Engineer: The target is an archaeal HigB family toxin from a type II toxin-antitoxin system.

Target sequence: MEYSLEFDEGWDHYFKKLDKSMKGRVWKKILQLKGNIPSRHLKKGLDFYVSEIGQYRLCYKIDGKKMAKTIYFVGTHKEYEKWLGI

Starting nanobody: QVQLVESGGGLVQAGGSLRLSCAASGATSSLESVTWFRQAPGKEREFVAAVALEIGGTTYLPSVKGRFTISRDNAKNTVYLQMSSLKPEDTAVYYCGGSREPLWRNEEYIDYWGQGTQVTVSS

Structure prediction before any mutation:
């Protein structure tokens, strides 16, 4: 069973800022999201899951009804805190 | 070099459906994404939908989400835009663009352009 992937309309703004090596690593992690992988839900009641890629955070939502994951953000830990408003 | 050819445009009544095709040829292994843009008379070209070719991930202009579906057939080097519940405001020339990166929101990310196909939605 495989999830479809969607990207938030602003996604490529965050992806564009990554260097080439990190773009490759992030893309590989995104490919893994098509499967049933362990996913950590955020504590603050925001409906986001997060994966760690070294010092980077990849944030997404899961719609189990549609079997879809929507990717919203990638950035450093500091950028992630700013993006969340914390 | 990559060549992109759109097809499937035409005249359709509001509420109707069309499927656009974007056929790629040439050095297609270099393509990372395909994006549909549209341009109505007197307006700037705007993003409609994109697909990342390797992983199949998609993104949509909010006003078409739920009505349009982008898909790919990598074996045929073809990307489709299935348009449903069409409205007169969807009337435009539709262009497919190809990029060597999975970046799609702006025209500046696009490395190769098709010539466009007209979609006209009558009320």
């Amino acid at each position: 069973m495989e999830y479809s992937l969607e990207f938030d309309e602003g996604w490529d703004h965050y992806f564009k800022k990554l260097d080439k090596s990190m773009k490759g690593r992030v893309w590989k992690k995104i490919l893994q999201l098509k499967g049933n992988i362990p996913s950590r839900h955020l504590k603050k009641g925001l409906d986001f899951y997060v994966s760690e890629i070294g010092q980077y955070r990849l944030c997404y939502k899961i719609d189990g009804k549609k079997m879809a994951k929507t990717i919203y953000f990638v950035g450093t830990h500091k950028e992630y805190e700013k993006w969340l408003g914390i | 070099q990559v060549q992109l050819v759109e097809s499937g445009g035409g005249l359709v009544q509001a509420g109707g459906s069309l499927r656009l095709s974007c056929a790629a040829s040439g050095a297609t292994s270099s393509l990372e994404s395909v994006t549909w843009f549209r341009q109505a008379p007197g307006k700037e070209r705007e993003f409609v939908a994109a697909v990342a070719l390797e992983i199949g991930g998609t993104t949509y202009l909010p006003s078409v989400k739920g009505r349009f579906t982008i898909s790919r057939d990598n074996a045929k080097n073809t990307v489709y835009l299935q348009m449903s519940s069409l409205k007169p405001e969807d009337t435009a020339v539709y262009y497919c663009g190809g990029s060597r990166e999975p970046l799609w929101r702006n025209e500046e990310y696009i490395d190769y352009w098709g010539q466009g196909t007209q979609v006209t939605v009558s009320s």

Analyst: All structures and effects on binding here are computed predictions, not measurements.

Engineer: Numbering sequentially along each chain, what does the binder mutation Thr59 to Leu in CDR2 do?

Analyst: The modelled interface deteriorates. Threonine hydrogen-bonds to the backbone of target Phe7. Leucine touches target Phe7 and Glu9 but cannot make that bond, which may explain the loss. Binder Trp104 also loses contact with target Phe7 and Trp11.

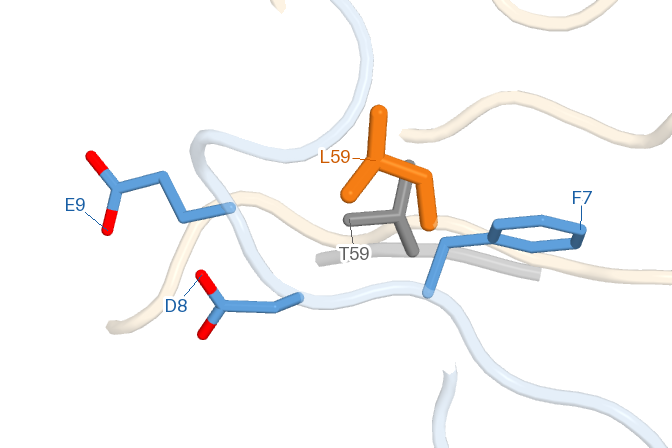
Thr59 to Leu, with the old side chain gray, the new one orange, and target Phe7, Asp8 and Glu9 blue. In every panel, a dashed line is a polar contact in that particular model; the text follows the consensus of the predictions, so the two can differ.

Engineer: What about Thr58 to Met in CDR2, with Leu103 to His and Arg105 to Ile in CDR3?

Analyst: The interface deteriorates sharply, and the binder cannot be placed reliably. Thr58 paired backbones with target Leu5 and Phe7, Leu103 lay against target Asp12 and Lys16, and Arg105 met target Glu9 and Asp12. No single mutation can be blamed.

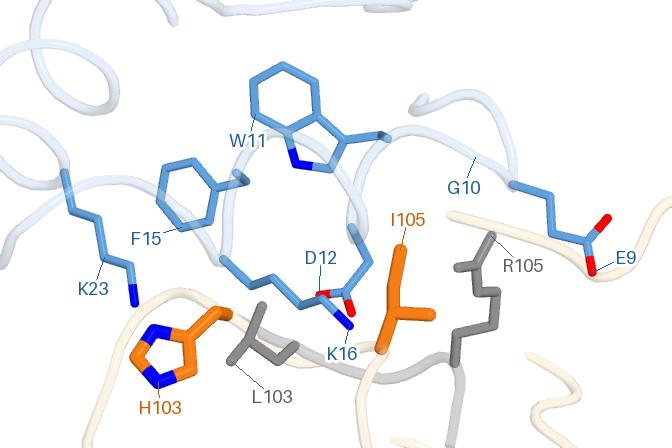
Leu103 to His and Arg105 to Ile, near target Glu9, Asp12 and Lys16.

Engineer: And Trp104 to Leu in CDR3?

Analyst: The modelled interface improves, making this the working design. Leucine keeps the contact with target Phe7 and the backbone hydrogen bond to Asp12, though not the Trp11 contact. Binder Tyr109 now reaches Asp12 too, so a smaller hydrophobic residue may let the loop settle better.

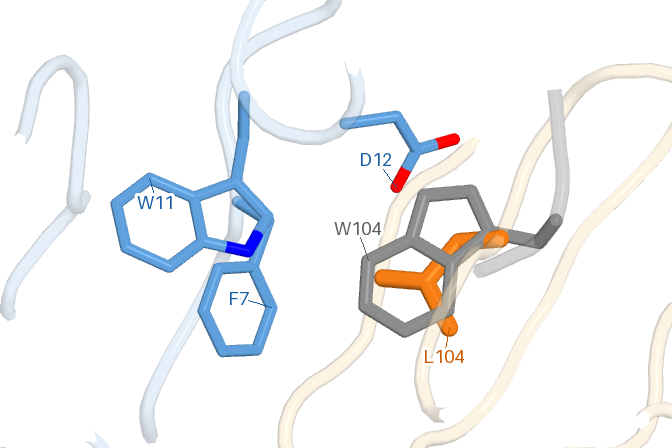
Trp104 to Leu, beside target Phe7, Trp11 and Asp12.

Engineer: How does Thr59 to Gln fare?

Analyst: The predicted interface deteriorates. Glutamine hydrogen-bonds to the target backbone at Phe7 and Asp8, but rests against Glu9 instead of Phe7. Threonine may suit this spot because it both bonds to Phe7 and nestles against it, which neither replacement manages.

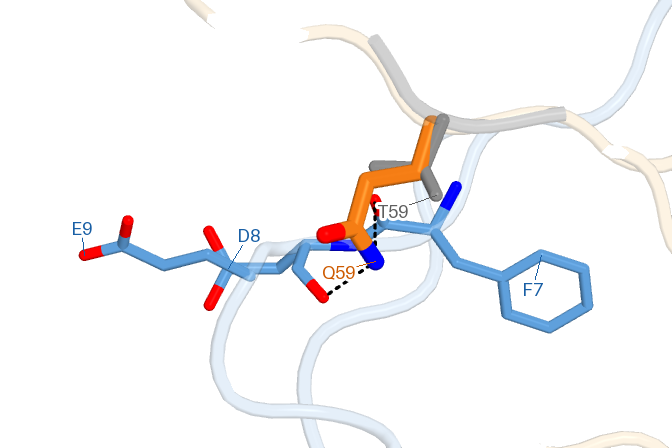
Thr59 to Gln, beside target Phe7, Asp8 and Glu9.

Engineer: What happens with Leu103 to Asn?

Analyst: There is a large deterioration in the modelled interface. Leucine lay against Asp12 and Lys16 on a target helix, whereas asparagine only grazes Asp12, and binder Tyr109 loses its Asp12 contact. Even charged residues offer nonpolar carbon surface, which a small polar amide probably covers poorly.

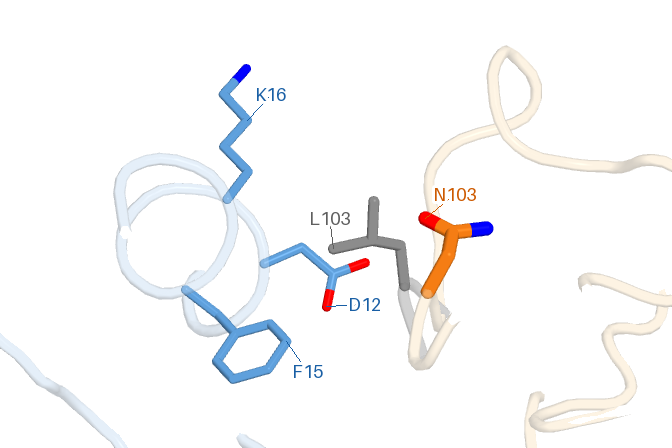
Leu103 to Asn, facing target Asp12, Phe15 and Lys16.

Engineer: The next round combines Glu101 to Asp, Asn106 to Asp and Tyr109 to Asp in CDR3. What follows?

Analyst: The interface deteriorates severely, with no dependable binding mode predicted. Glu101 formed a salt bridge with target Lys23, Asn106 brushed target Asp12, and Tyr109 covered Asp12 and Lys16. New negative charges near Asp12 could be repelled, but the effects cannot be separated.

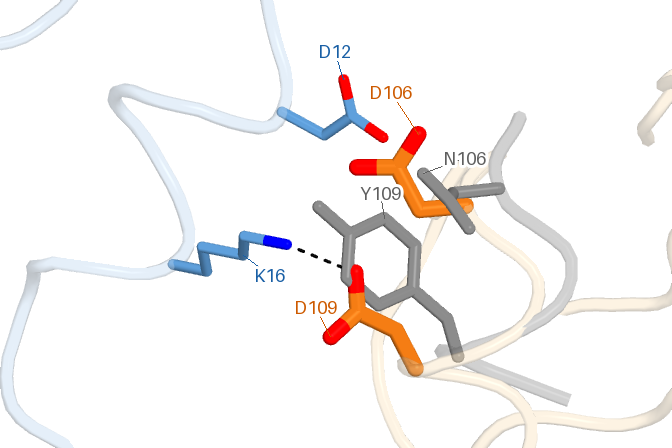
Tyr109 to Asp and Asn106 to Asp, near target Asp12 and Lys16.

Engineer: And Tyr109 to Pro alone?

Analyst: The modelled interface deteriorates greatly. Tyrosine's ring leaned on target Asp12 and Lys16, while proline makes no lasting contact. It probably lacks the reach, and may also constrain the loop.

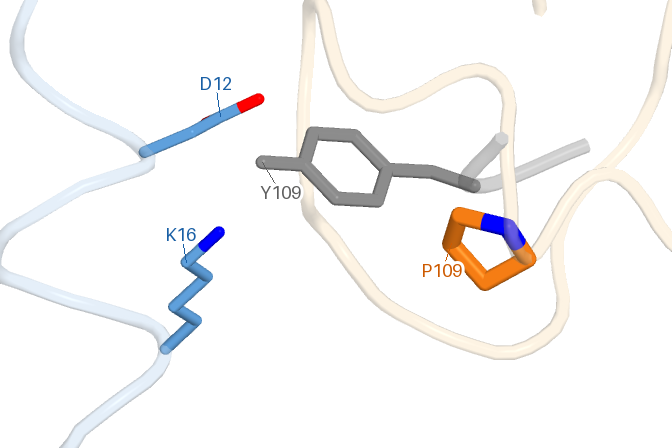
Tyr109 to Pro, with target Asp12 and Lys16.

Engineer: What does Ile55 to Val do in CDR2?

Analyst: It improves the modelled interface and joins Leu104 in the working design. Valine keeps the hydrophobic contacts with target Leu5, Phe7, Trp27 and Leu31 and the backbone hydrogen bond to Lys34, and adds Ile30. Binder Glu54 now meets target Trp27, suggesting that the shorter side chain lets the loop sit closer.

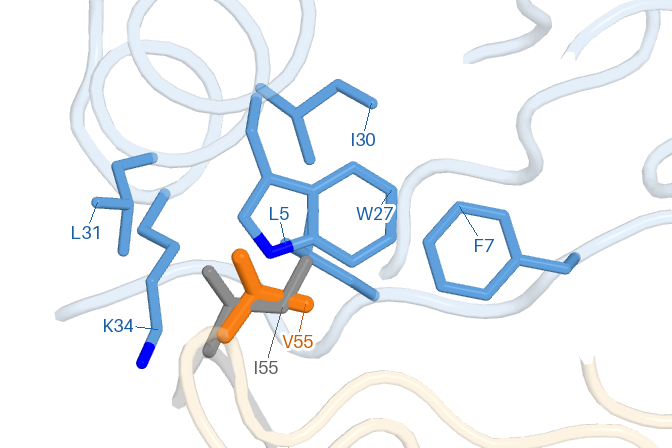
Ile55 to Val, among target Leu5, Phe7, Trp27, Ile30 and Leu31.

Engineer: How about Ser33 to Ala in CDR1, with Pro102 to Leu and Leu103 to Phe in CDR3?

Analyst: Together they improve the predicted interface, and all three are carried forward. Pro102 touched target Phe15 and Trp27. Leucine touches Phe7 and Phe15 and adds a backbone hydrogen bond to target Trp11, plausibly using the amide hydrogen proline lacks. Phe103 keeps target Asp12 and Lys16 and adds Phe15, a natural partner for its ring. Position 33 has no stable contact either way.

Elsewhere, binder Glu32 and Asn106 gain hydrogen bonds to target Trp27 and Asp12 respectively, while binder Arg105 loses a salt bridge to target Glu9. The credit belongs to the set.

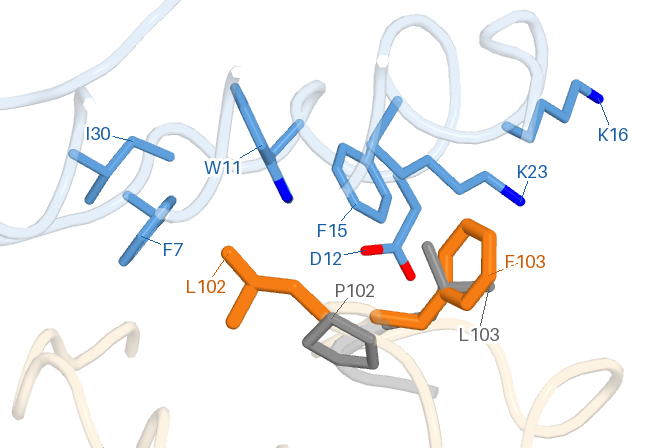
Pro102 to Leu and Leu103 to Phe, near target Phe7, Trp11, Phe15 and Lys16.

Engineer: Then Thr58 to Val, Glu101 to Asp and Leu102 to Phe?

Analyst: The modelled interface deteriorates substantially. Val58 keeps the backbone pairing and Asp101 the salt bridge, but the shorter acid no longer lies along target Lys23. Phe102 trades target Phe7 for Trp27 and loses the Trp11 bond, and binder Glu32 loses its bond to Trp27. Any of these could contribute.

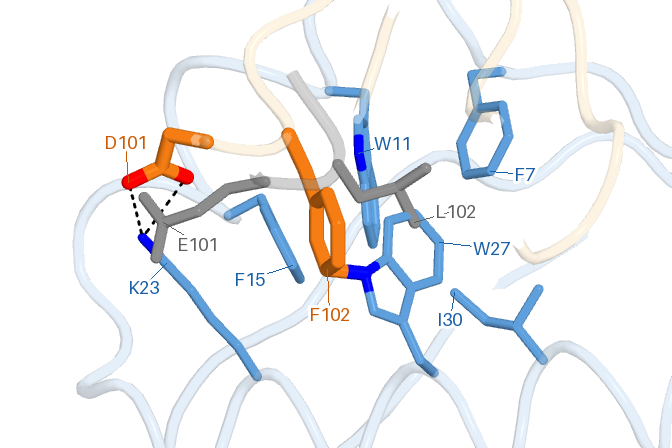
Leu102 to Phe and Glu101 to Asp, near target Phe15, Lys23 and Trp27.

Engineer: What of Thr58 to Arg, Thr59 to Trp and Phe103 to His?

Analyst: A steep deterioration follows, leaving the predicted placement uncertain. Bulky residues replace both threonines along the target strand at Leu5 and Phe7, and a more polar ring replaces the one against target Phe15. Either change could be disruptive.

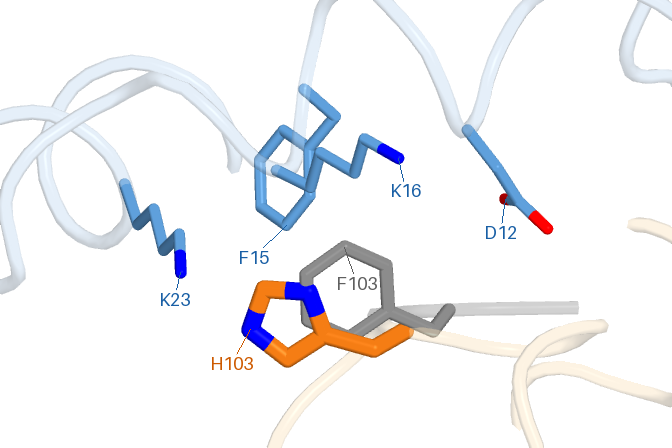
Phe103 to His, with target Asp12, Phe15, Lys16 and Lys23.

Engineer: And Thr58 to Glu, Leu102 to Met and Phe103 to Lys?

Analyst: The interface deteriorates heavily, and no trustworthy complex is predicted. Leu102 and Phe103 both covered target Phe15, where a charged lysine seems ill suited, but this round does not isolate it.

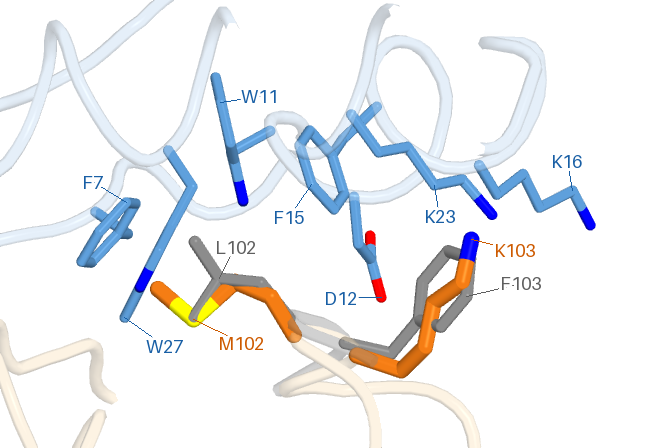
Leu102 to Met and Phe103 to Lys, near target Phe7, Phe15 and Lys16.

Engineer: What comes of Gly57 to Trp in CDR2, with Glu101 to Asp and Phe103 to Arg?

Analyst: The modelled interface deteriorates drastically, with no reliable arrangement. Gly57 skimmed target Leu5 and Phe7, where tryptophan may not fit. The other mutations shorten the partner of target Lys23 and add charge where a ring met target Phe15, so the cause stays open.

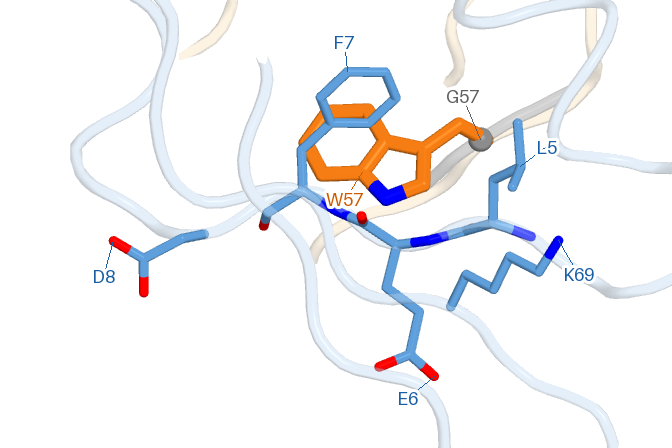
Gly57 to Trp, laid onto the earlier design's pose beside target Leu5, Glu6 and Phe7.

Engineer: How does Arg105 to Gly do?

Analyst: The predicted interface deteriorates sharply. Glycine keeps the backbone hydrogen bond to target Asp12 but gives up the contact with Glu9, and new contacts from binder Pro62 and Asn106 do not compensate. A positive side chain probably suits this acidic patch, and glycine may loosen the loop.

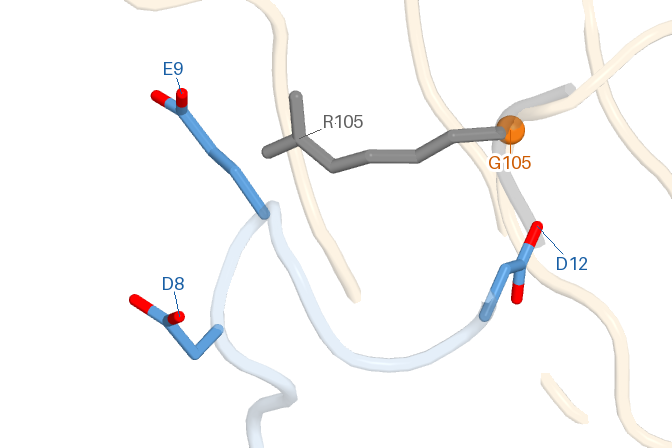
Arg105 to Gly, with target Asp8, Glu9 and Asp12.

Engineer: And Ala52 to Tyr in CDR2?

Analyst: It brings a large deterioration in the modelled interface. Alanine scarcely reached target Phe7, while tyrosine presses on Phe7 and Trp27 and hydrogen-bonds to Asp12. However, binder Glu101 loses its salt bridge to target Lys23, and binder Glu32 its bond to Trp27. The ring may gain contacts by displacing its neighbours.

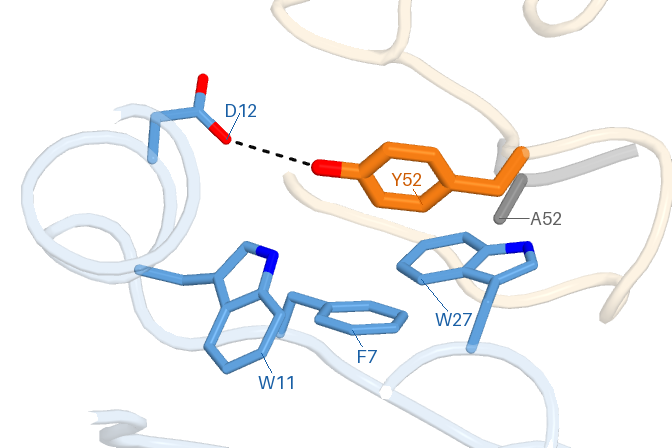
Ala52 to Tyr, among target Phe7, Trp11, Asp12 and Trp27.

Engineer: What about Glu54 to Ala, Val55 to Ala and Phe103 to Trp?

Analyst: The interface deteriorates severely, with no convincing fit predicted. The alanines trim side chains that covered target Trp27 and Ile30, while tryptophan enlarges the ring by target Phe15. Lost packing, crowding or both could be responsible.

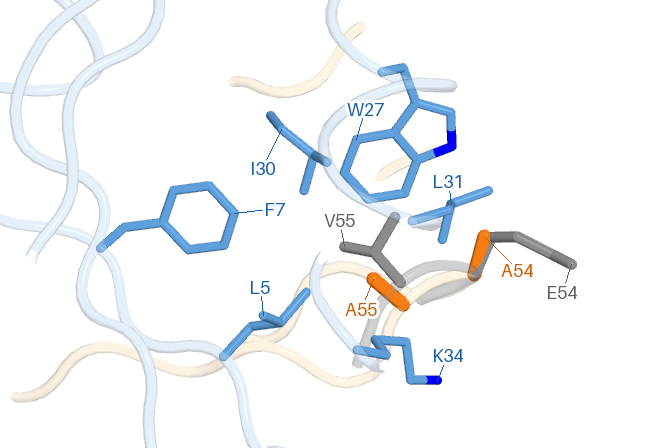
Val55 to Ala and Glu54 to Ala, near target Trp27, Ile30 and Lys34.

Engineer: And Leu102 to Phe by itself?

Analyst: The modelled interface deteriorates greatly. Phenylalanine keeps leucine's contacts and adds packing against target Trp11, Trp27 and Ile30, while binder Glu32 again loses its bond to Trp27. Crowding is possible, but the contacts hardly explain so large a drop.

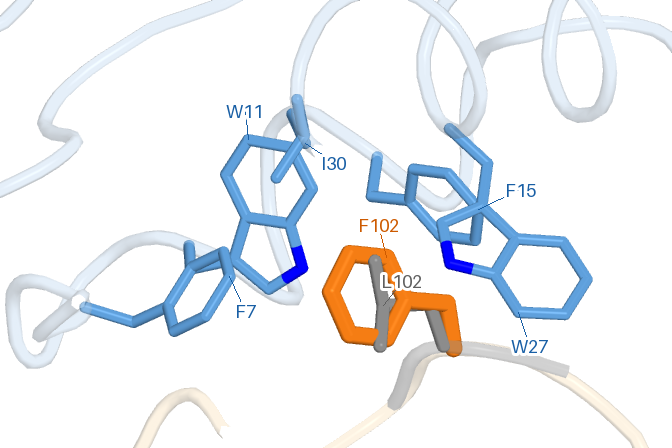
Leu102 to Phe, among target Phe7, Trp11, Phe15, Trp27 and Ile30.

Engineer: Which design is best overall?

Analyst: The one carrying Ser33 to Ala, Ile55 to Val, Pro102 to Leu, Leu103 to Phe and Trp104 to Leu. Its interface is confidently predicted and far better than the starting one.

Final sequence: QVQLVESGGGLVQAGGSLRLSCAASGATSSLEAVTWFRQAPGKEREFVAAVALEVGGTTYLPSVKGRFTISRDNAKNTVYLQMSSLKPEDTAVYYCGGSRELFLRNEEYIDYWGQGTQVTVSS

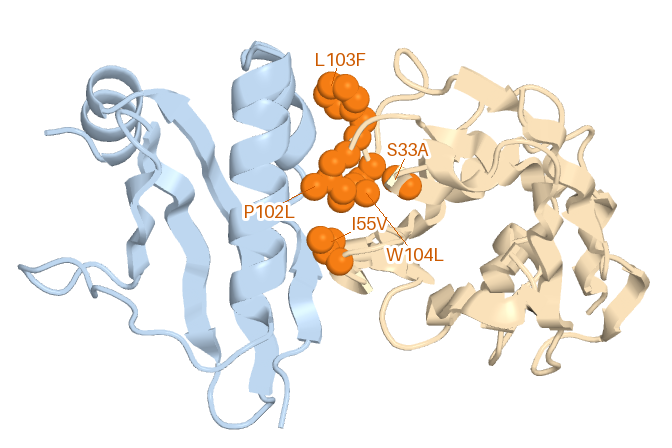
The final complex, with the target pale blue, the binder pale orange and the mutated side chains as orange spheres.

Engineer: So what does this target want from a binder?

Analyst: In CDR2, the predictions favor backbone pairing between position 58 and target Leu5 and Phe7, a threonine at 59 that both bonds to and touches Phe7, and a compact valine at 55 against target Trp27 and Ile30.

In CDR3, they favor leucines at 102 and 104 against the target's aromatic Phe7, Trp11 and Phe15, with rings at 103 and 109 over target Asp12 and Lys16. Complementary charges flank this core, with binder Glu101 meeting target Lys23 and binder Arg105 beside target Glu9.

They disfavor aromatic bulk at binder positions 52, 102 and 104, a small polar residue at 103, glycine at 105 and proline at 109. Extra contacts alone are a poor guide, especially when they cost an existing hydrogen bond or salt bridge.